# Fitting a nanobody to a polar face of a fimbrial protein

The site on this Morganellaceae fimbrial protein posed a problem of polar recognition. Its strands and loops were rich in asparagine, threonine, serine and glutamine, with only scattered nonpolar side chains. Such polar groups already hydrogen-bond to water, so a binder that covers them has to offer well-placed replacements.

All structures and outcomes here were computed, and none was tested experimentally.

Target sequence: NIDIPITLSCAAGTNIKVNVTSDAIDNASTGKLSLTGPNKATGIAVQLLNNTSNPITLNTQWTQQDNVPEGDYIFGWKARYIKTSNTVTPGTANTTATVNIRYE

Starting nanobody (VHH): EVQLVESGGGLVQAGGSLRLSCAASGSISSIYLMGWYRQAPGKQRVVVASISSDGTTYYSNSVKGRFTISRDNAKNTVYLQMNSLKPEDTAVYYCWLYMEDDAEYWGQGTQVTVSS

Computed backbone of the complex, before any changes:
């Protein structure tokens, strides 16, 4: 797993809402991003995981944390490569996603 | 392996409510996600809602605010409370599980029909 460093500065009682979007989706429900670019690897996706190692669902808003304490909030997200087929071909492994954060 | 038992579908008037449930049994040691998909006639199967083992919920925009997903981890059961139903919600609803080892399991589907 590869850590994704996201930290916020929050006022006490803040509710953090998140929507992770991408144009390169392998499976939104399980947080899988497809690879992009010329000469990319095949049979591989990048899966986004939260701090409890659960997949992050893409393209929908959800509550990351209700009522956070004042100060820095660390998301603790991770990424991993995951096979999407039995046959994997070598290549580049680039992908992108946008983390949209709303404070309430 | 893993068996899914769905219940709760049926016919309802627009504005009404239904509650779906789905119980999982068998080799179920590491369920990451539980959820519901639906498929209207002639359309692709699409996600409705999902809930992770840590309680985090996800909803499609078309159901947000009307549907509520919940799970009972001790019973390996997922529920979908469907309120303010619209004719557009008419579909076969499928229970779905996603395991830590990337395995997916699907229920047999239950028909929900919303009449105007």
């Amino acid at each position: 797993n590869i850590d994704i460093p996201i930290t916020l500065s929050c006022a006490a009682g803040t509710n953090i809402k998140v929507n992770v979007t991408s144009d390169a989706i392998d499976n939104a429900s399980t947080g899988k991003l497809s690879l992009t670019g010329p000469n990319k690897a095949t049979g591989i996706a990048v899966q986004l995981l939260n701090n409890t190692s659960n997949p992050i669902t893409l393209n929908t808003q959800w509550t990351q944390q209700d009522n956070v304490p004042e100060g820095d909030y660390i998301f603790g997200w991770k990424a991993r490569y995951i096979k999407t087929s039995n046959t994997v071909t070598p290549g580049t492994a680039n992908t992108t996603a946008t983390v949209n954060i709303r404070y309430e | 392996e893993v068996q899914l038992v769905e219940s709760g579908g049926g016919l309802v008037q627009a504005g009404g409510s239904l509650r779906l449930s789905c119980a999982a049994s068998g080799s179920i040691s590491s369920i990451y996600l539980m959820g519901w998909y639906r498929q209207a006639p002639g359309k692709q199967r699409v996600v409705v809602a999902s809930i992770s083992s840590d309680g985090t919920t996800y909803y499609s925009n078309s159901v947000k605010g009307r549907f509520t997903i919940s799970r009972d981890n001790a019973k390996n059961t997922v529920y979908l409370q469907m309120n303010s139903l619209k004719p557009e919600d008419t579909a076969v609803y499928y229970c779905w599980l996603y395991m830590e080892d990337d395995a997916e399991y699907w229920g047999q589907g239950t028909q929900v029909t919303v009449s105007s």

Residues are numbered sequentially along each chain, without an antibody numbering scheme. Each variant was made from, and compared with, the best design up to that point, called the working design.

## 1. Y32M

Y32M came out as a predicted gain for binding. In CDR1, the binder's Tyr32 had rested on target Pro55 and hydrogen-bonded to the backbone of target Ser53. Methionine kept only the proline contact, suggesting that the hydrogen bond was dispensable and a flexible nonpolar chain suited the spot. Met32 was carried forward.

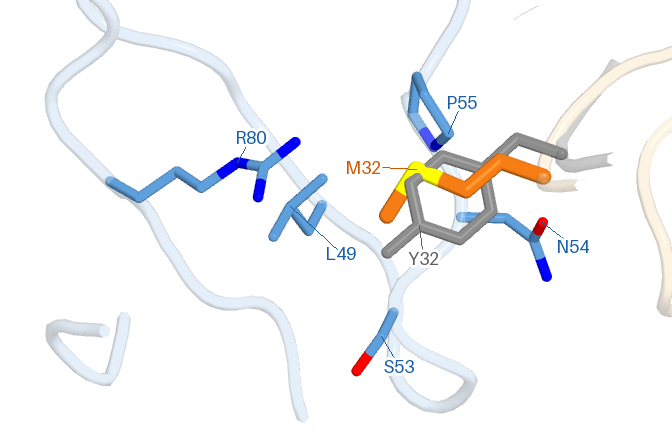
Y32M near target Ser53, Asn54 and Pro55, with the old side chain in gray, the new one in orange and target residues in blue. Only one of the repeated predictions is pictured each time, with dashes for its possible hydrogen bonds; a bond that most other predictions lack is treated as absent in the text.

## 2. W96H

Relative to the working design, W96H was predicted to bind worse. The binder's Trp96, in CDR3, had lain against target Thr30, whereas histidine made no lasting contact. The smaller ring apparently fell short of the target in this setting, and Trp96 stayed.

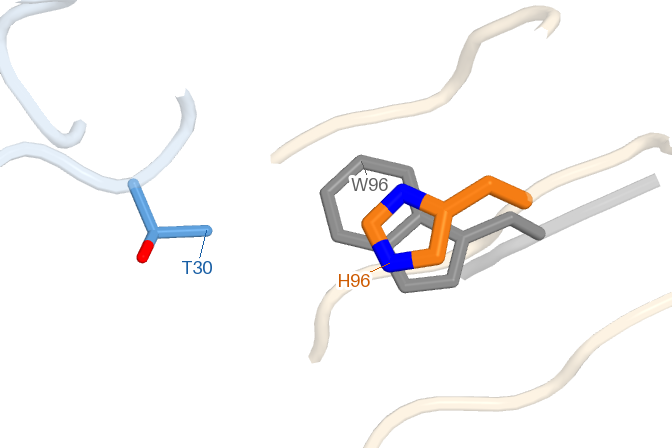
W96H beside target Thr30.

## 3. M32L

Introducing M32L increased the predicted affinity, and Leu32 was adopted. Like methionine, leucine sat against target Pro55, perhaps covering the ring with less flexibility to give up. Elsewhere, binder Tyr58 gained contact with target Trp62 and the backbone of binder Tyr59 bonded to target Thr60, while the backbone of binder Glu100 lost its hydrogen bond to target Arg80.

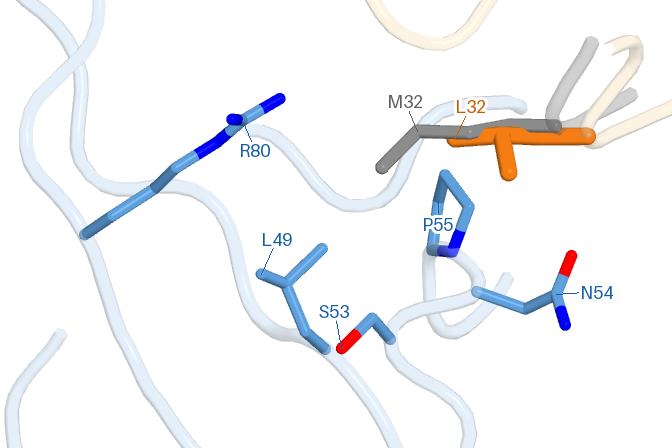
M32L near target Ser53, Asn54 and Pro55.

## 4. E100D

The E100D variant was predicted to be about as strong a binder as the working design. Glu100, in the binder's CDR3, had only grazed target Arg80, and the shorter aspartate had no persistent contact. There was seemingly little to lose, and Glu100 was retained.

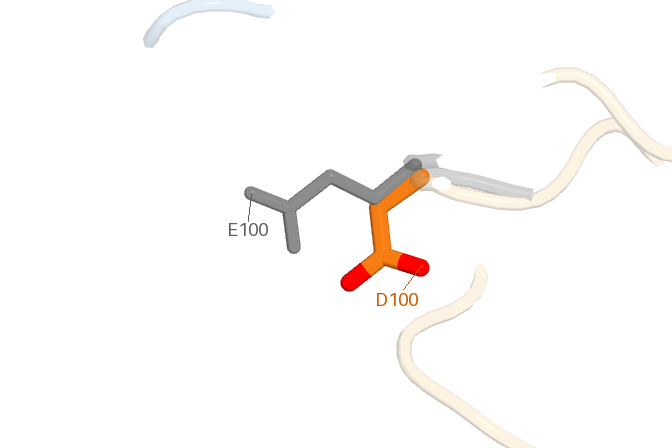
E100D, with no target residue near enough to be drawn.

## 5. Y58S

Y58S was classed as strongly affinity-reducing in the prediction. The binder's Tyr58, in CDR2, had spread across target Thr57, Thr60 and Trp62. With serine there, the complex could not be modelled reliably, probably because a broad packing surface had gone with nothing to replace it. The mutation was set aside.

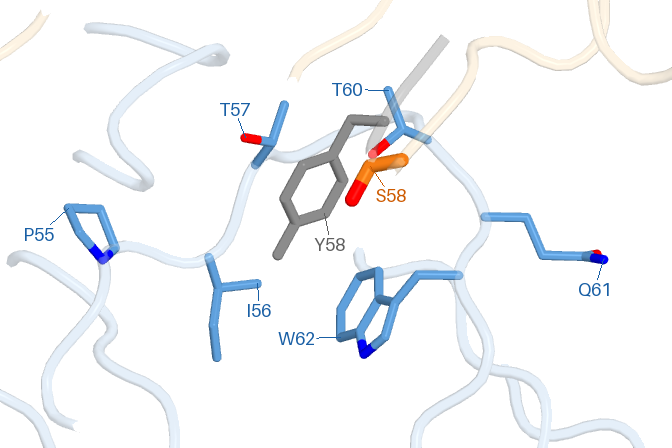
Y58S near target Thr57, Thr60 and Trp62.

## 6. S52A and Y98L

Together, S52A and Y98L amounted to a large predicted loss for binding. Binder Ser52 had touched target Asn54, while binder Tyr98 had lain against target Thr30 and Pro55 and hydrogen-bonded to target Gln47. No dependable binding arrangement emerged, and neither mutation was kept. Leucine lacks tyrosine's flat ring and hydroxyl, but alanine also removed a hydroxyl, so either could have been responsible.

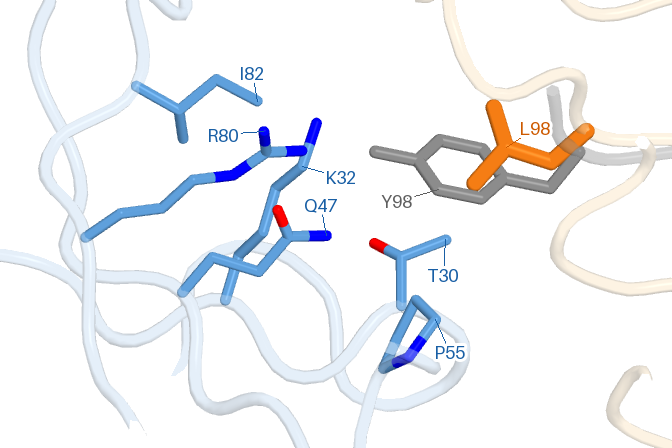
Y98L near target Thr30, Gln47 and Pro55, with the variant laid onto the earlier design's pose.

## 7. S50N, T56R and Y58S

Compared with the working design, the combination of S50N, T56R and Y58S was expected to bind better, and all three CDR2 mutations were carried forward.

Binder Ser50 had merely brushed target Thr57; asparagine hydrogen-bonded to it and met target Trp62. Binder Thr56 had touched only that tryptophan, whereas arginine extended along the target's Trp62 and Gln64 and bonded to its Asn51 and Gln64 backbone. Binder Ser58 traded tyrosine's broad coverage for hydrogen bonds to target Thr60 and the Gln61 backbone, while still touching Trp62. The backbones of binder Thr57 and target Thr63 also paired.

Since Y58S alone had been a large predicted loss, its effect evidently depended on its neighbours. The longer side chains at binder positions 50 and 56 may have taken over the tyrosine's role, though their shares could not be separated.

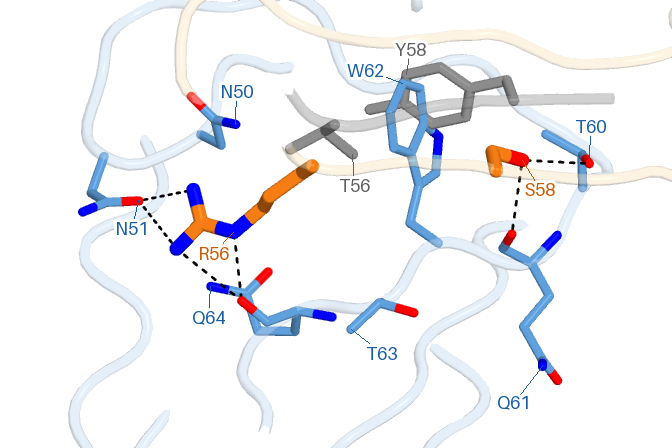
T56R and Y58S near target Asn51, Thr60, Gln61, Trp62 and Gln64.

## 8. L32S and S58L

Introducing L32S with S58L sharply decreased the predicted affinity, and both were dropped. Binder Ser32 exchanged leucine's contact with target Pro55 for a hydrogen bond to target Asn54. Binder Leu58 still touched target Trp62 but could not make serine's bonds to target Thr60 and Gln61. The nanobody shifted, bringing its framework Val47 against target Thr57 and Thr60. Lost packing, lost hydrogen bonds or both could have driven the result.

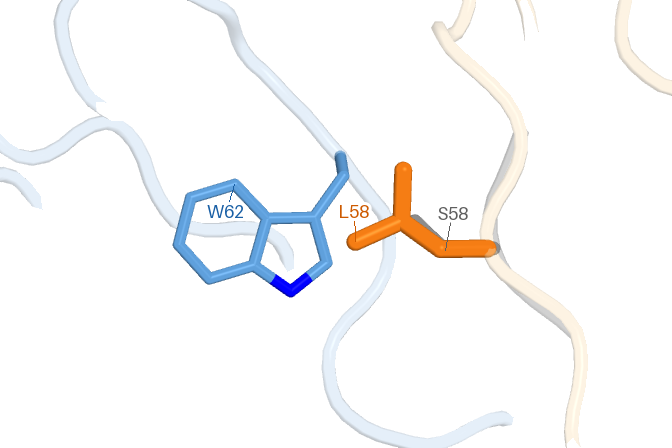
S58L beside target Trp62, with the old binder laid onto the new pose.

## 9. S52D

Built from the working design, the S52D variant was predicted to be neither appreciably stronger nor weaker. Aspartate at this CDR2 position preserved serine's contact with target Asn54, reached target Trp62 and hydrogen-bonded to target Asn50. The cost of taking a carboxylate out of water may have cancelled those additions. Ser52 remained.

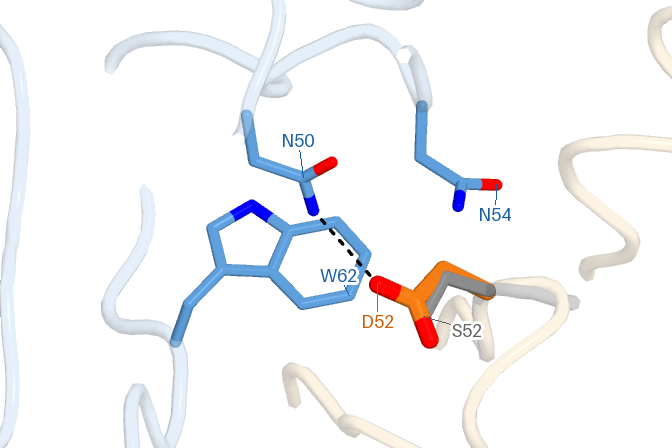
S52D near target Asn50, Asn54 and Trp62.

## 10. S52H, S53N and D102Q

As a set, S52H, S53N and D102Q were predicted to be strongly affinity-reducing. The binder's Ser52 had touched target Asn54, and its Ser53 had bonded to that residue through backbone and side chain. In CDR3, binder Asp102 had formed a salt bridge with target Lys32 and leaned on target Ile82. The variant had no convincing placement and was discarded. Crowding around the asparagine and removal of the charge were both plausible causes.

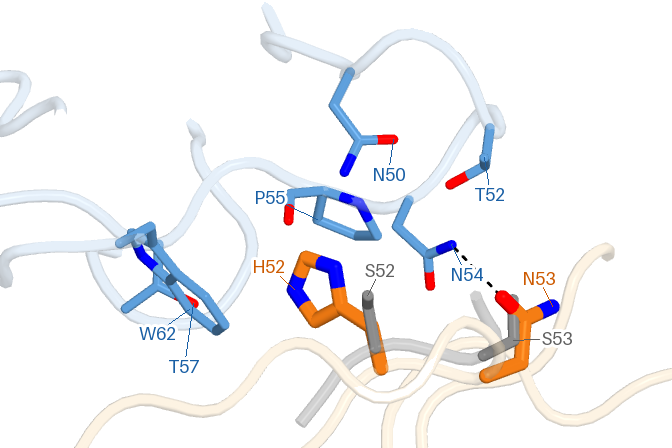
S52H and S53N near target Asn50, Thr52 and Asn54.

## 11. L32K and R56T

L32K with R56T read as a large loss in predicted binding. Binder Lys32 left target Pro55, touching target Asn54 and bonding to the target's Ser53 backbone instead. Threonine at binder position 56 held none of arginine's contacts with target Asn51, Trp62 and Gln64, and the nanobody moved. Either change could have loosened its hold, and neither was carried forward.

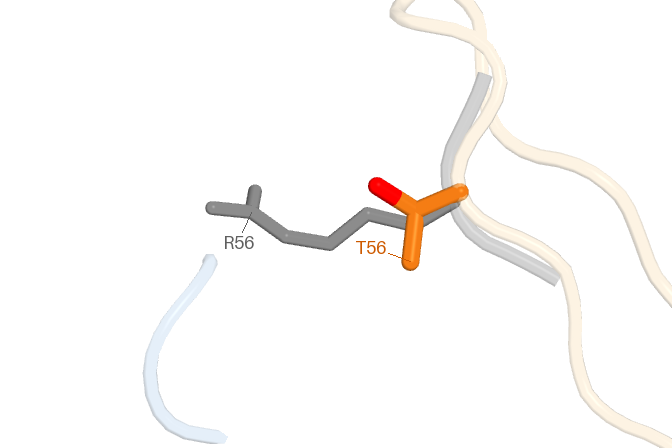
R56T, with the old binder laid onto the new pose and no target residue close enough to be drawn.

## 12. S53Y and T57D

Against the working design, S53Y with T57D was expected to bind far worse. Binder Tyr53 only skimmed target Asn54, where serine had hydrogen-bonded. Binder Asp57 lost threonine's backbone pairing with target Thr63 and hardly reached target Gln61 and Trp62. CDR2 thus appeared to have loosened in separate places, with no way to apportion the effect. The pair was rejected.

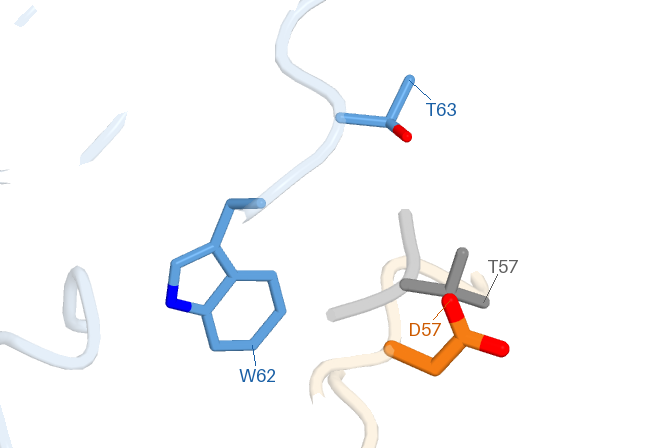
T57D near target Trp62 and Thr63.

## 13. D54N

Introducing D54N greatly lowered the predicted affinity, so Asp54 stayed. This CDR2 aspartate had nestled against target Thr52 and hydrogen-bonded to it; with asparagine, no trustworthy complex was obtained. The two side chains are nearly the same size, which suggested that the charge mattered, or that an accepting oxygen could not be swapped for a donating amide nitrogen.

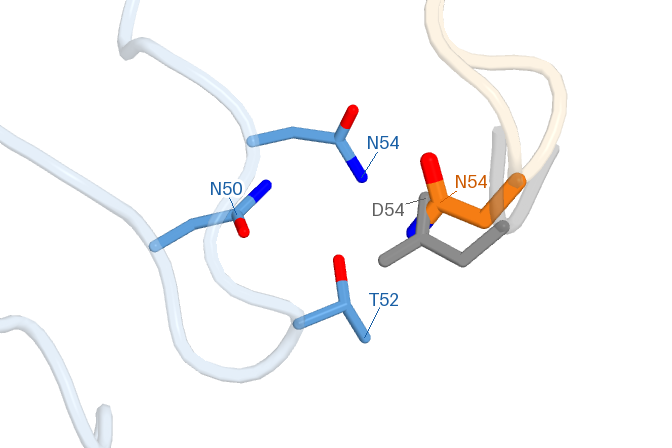
D54N near target Asn50, Thr52 and Asn54.

## 14. L32I and S58T

The variant carrying L32I and S58T was predicted to be a much weaker binder than the working design, and was not kept. Binder Leu32 had covered target Pro55, and binder Ser58 had engaged target Thr60, Gln61 and Trp62. The variant's position on the target was too uncertain to interpret. Both mutations look conservative, but each adds a branch next to the backbone, which may have disturbed a close fit.

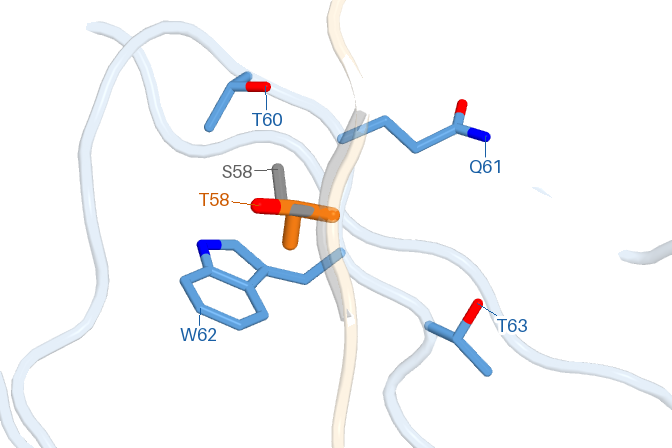
S58T near target Thr60, Gln61 and Trp62, with the variant laid onto the earlier design's pose.

## 15. T57F and W96H

The prediction marked T57F with W96H as affinity-enhancing, and both entered the working design. Binder Phe57 kept the backbone pairing with target Thr63 and added further backbone hydrogen bonding and packing there. Binder His96 touched target Ser29, whereas tryptophan had also reached target Thr30. Elsewhere, binder Leu33 met target Trp62 and binder Asp54 bonded to target Asn50, although binder Ser58 lost its bond to target Thr60.

W96H had been unfavorable in an earlier background, making phenylalanine the likelier source of the gain, but T57F was never tried alone.

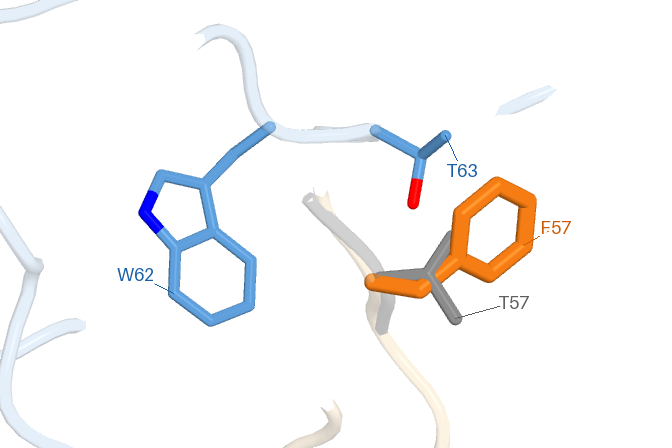
T57F near target Trp62 and Thr63.

## 16. S58R

S58R was a large loss for binding, as modelled, and Ser58 was retained. Arginine kept serine's contacts with target Thr60 and Trp62 and added target Thr57. However, the binder's Leu33 and Asn50 came away from target Trp62, and its Arg56 from target Thr63. The long, charged side chain seemed to disrupt the fit that its neighbours had established.

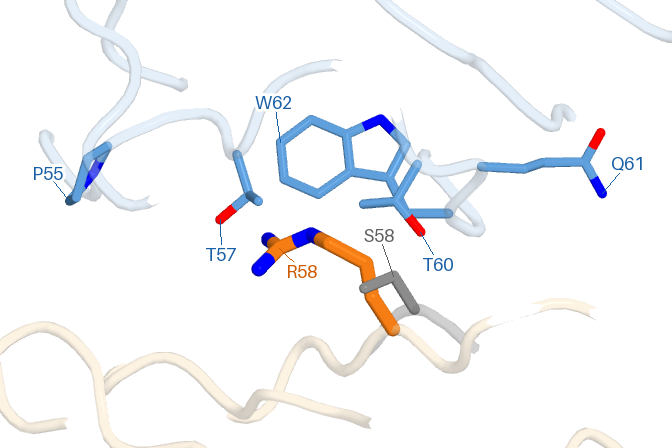
S58R near target Thr57, Thr60 and Trp62.

## The resulting design

The best design overall was variant 15, which differed from the start by Y32L, S50N, T56R, T57F, Y58S and W96H. It was predicted to bind far better than the starting nanobody, with a confidently modelled interface.

Final sequence: EVQLVESGGGLVQAGGSLRLSCAASGSISSILLMGWYRQAPGKQRVVVANISSDGRFSYSNSVKGRFTISRDNAKNTVYLQMNSLKPEDTAVYYCHLYMEDDAEYWGQGTQVTVSS

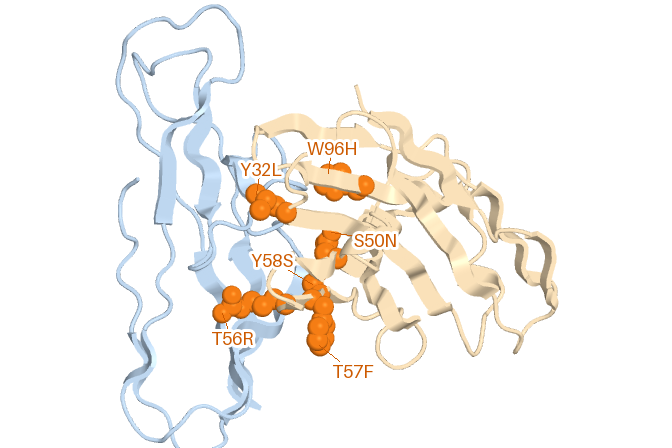
The whole final complex, with the target in pale blue, the binder in pale orange and side chains that differ from the start as orange spheres.

## What the predictions favored

CDR2 carried much of the modelled interface. The predictions favored surrounding target Trp62 with binder Leu33, Asn50, Ser52, Arg56 and Ser58, with the arginine reaching on to target Asn51 and Gln64. Binder Phe57 supplied backbone pairing and packing at target Thr63. Serine suited position 58 only once Asn50 and Arg56 were present in the binder.

At the target's loop from Asn50 to Pro55, the preferred binder residues were aspartate at 54, serine at 53, serine or aspartate at 52, and leucine at 32 over the proline. In CDR3, Tyr98 spanned target Thr30, Gln47 and Pro55, and Asp102 paired with target Lys32, though neither was tested alone.

The clearest changes to avoid were asparagine at binder position 54, arginine at 58, and removing Tyr58 without supporting mutations. Polar or beta-branched residues at 32 and larger ones at 53 also fared poorly, but only in combinations. Overall, the predictions favored close nonpolar cover of the target's proline and tryptophan, framed by well-aligned hydrogen bonds, and extra contacts alone did not ensure a gain.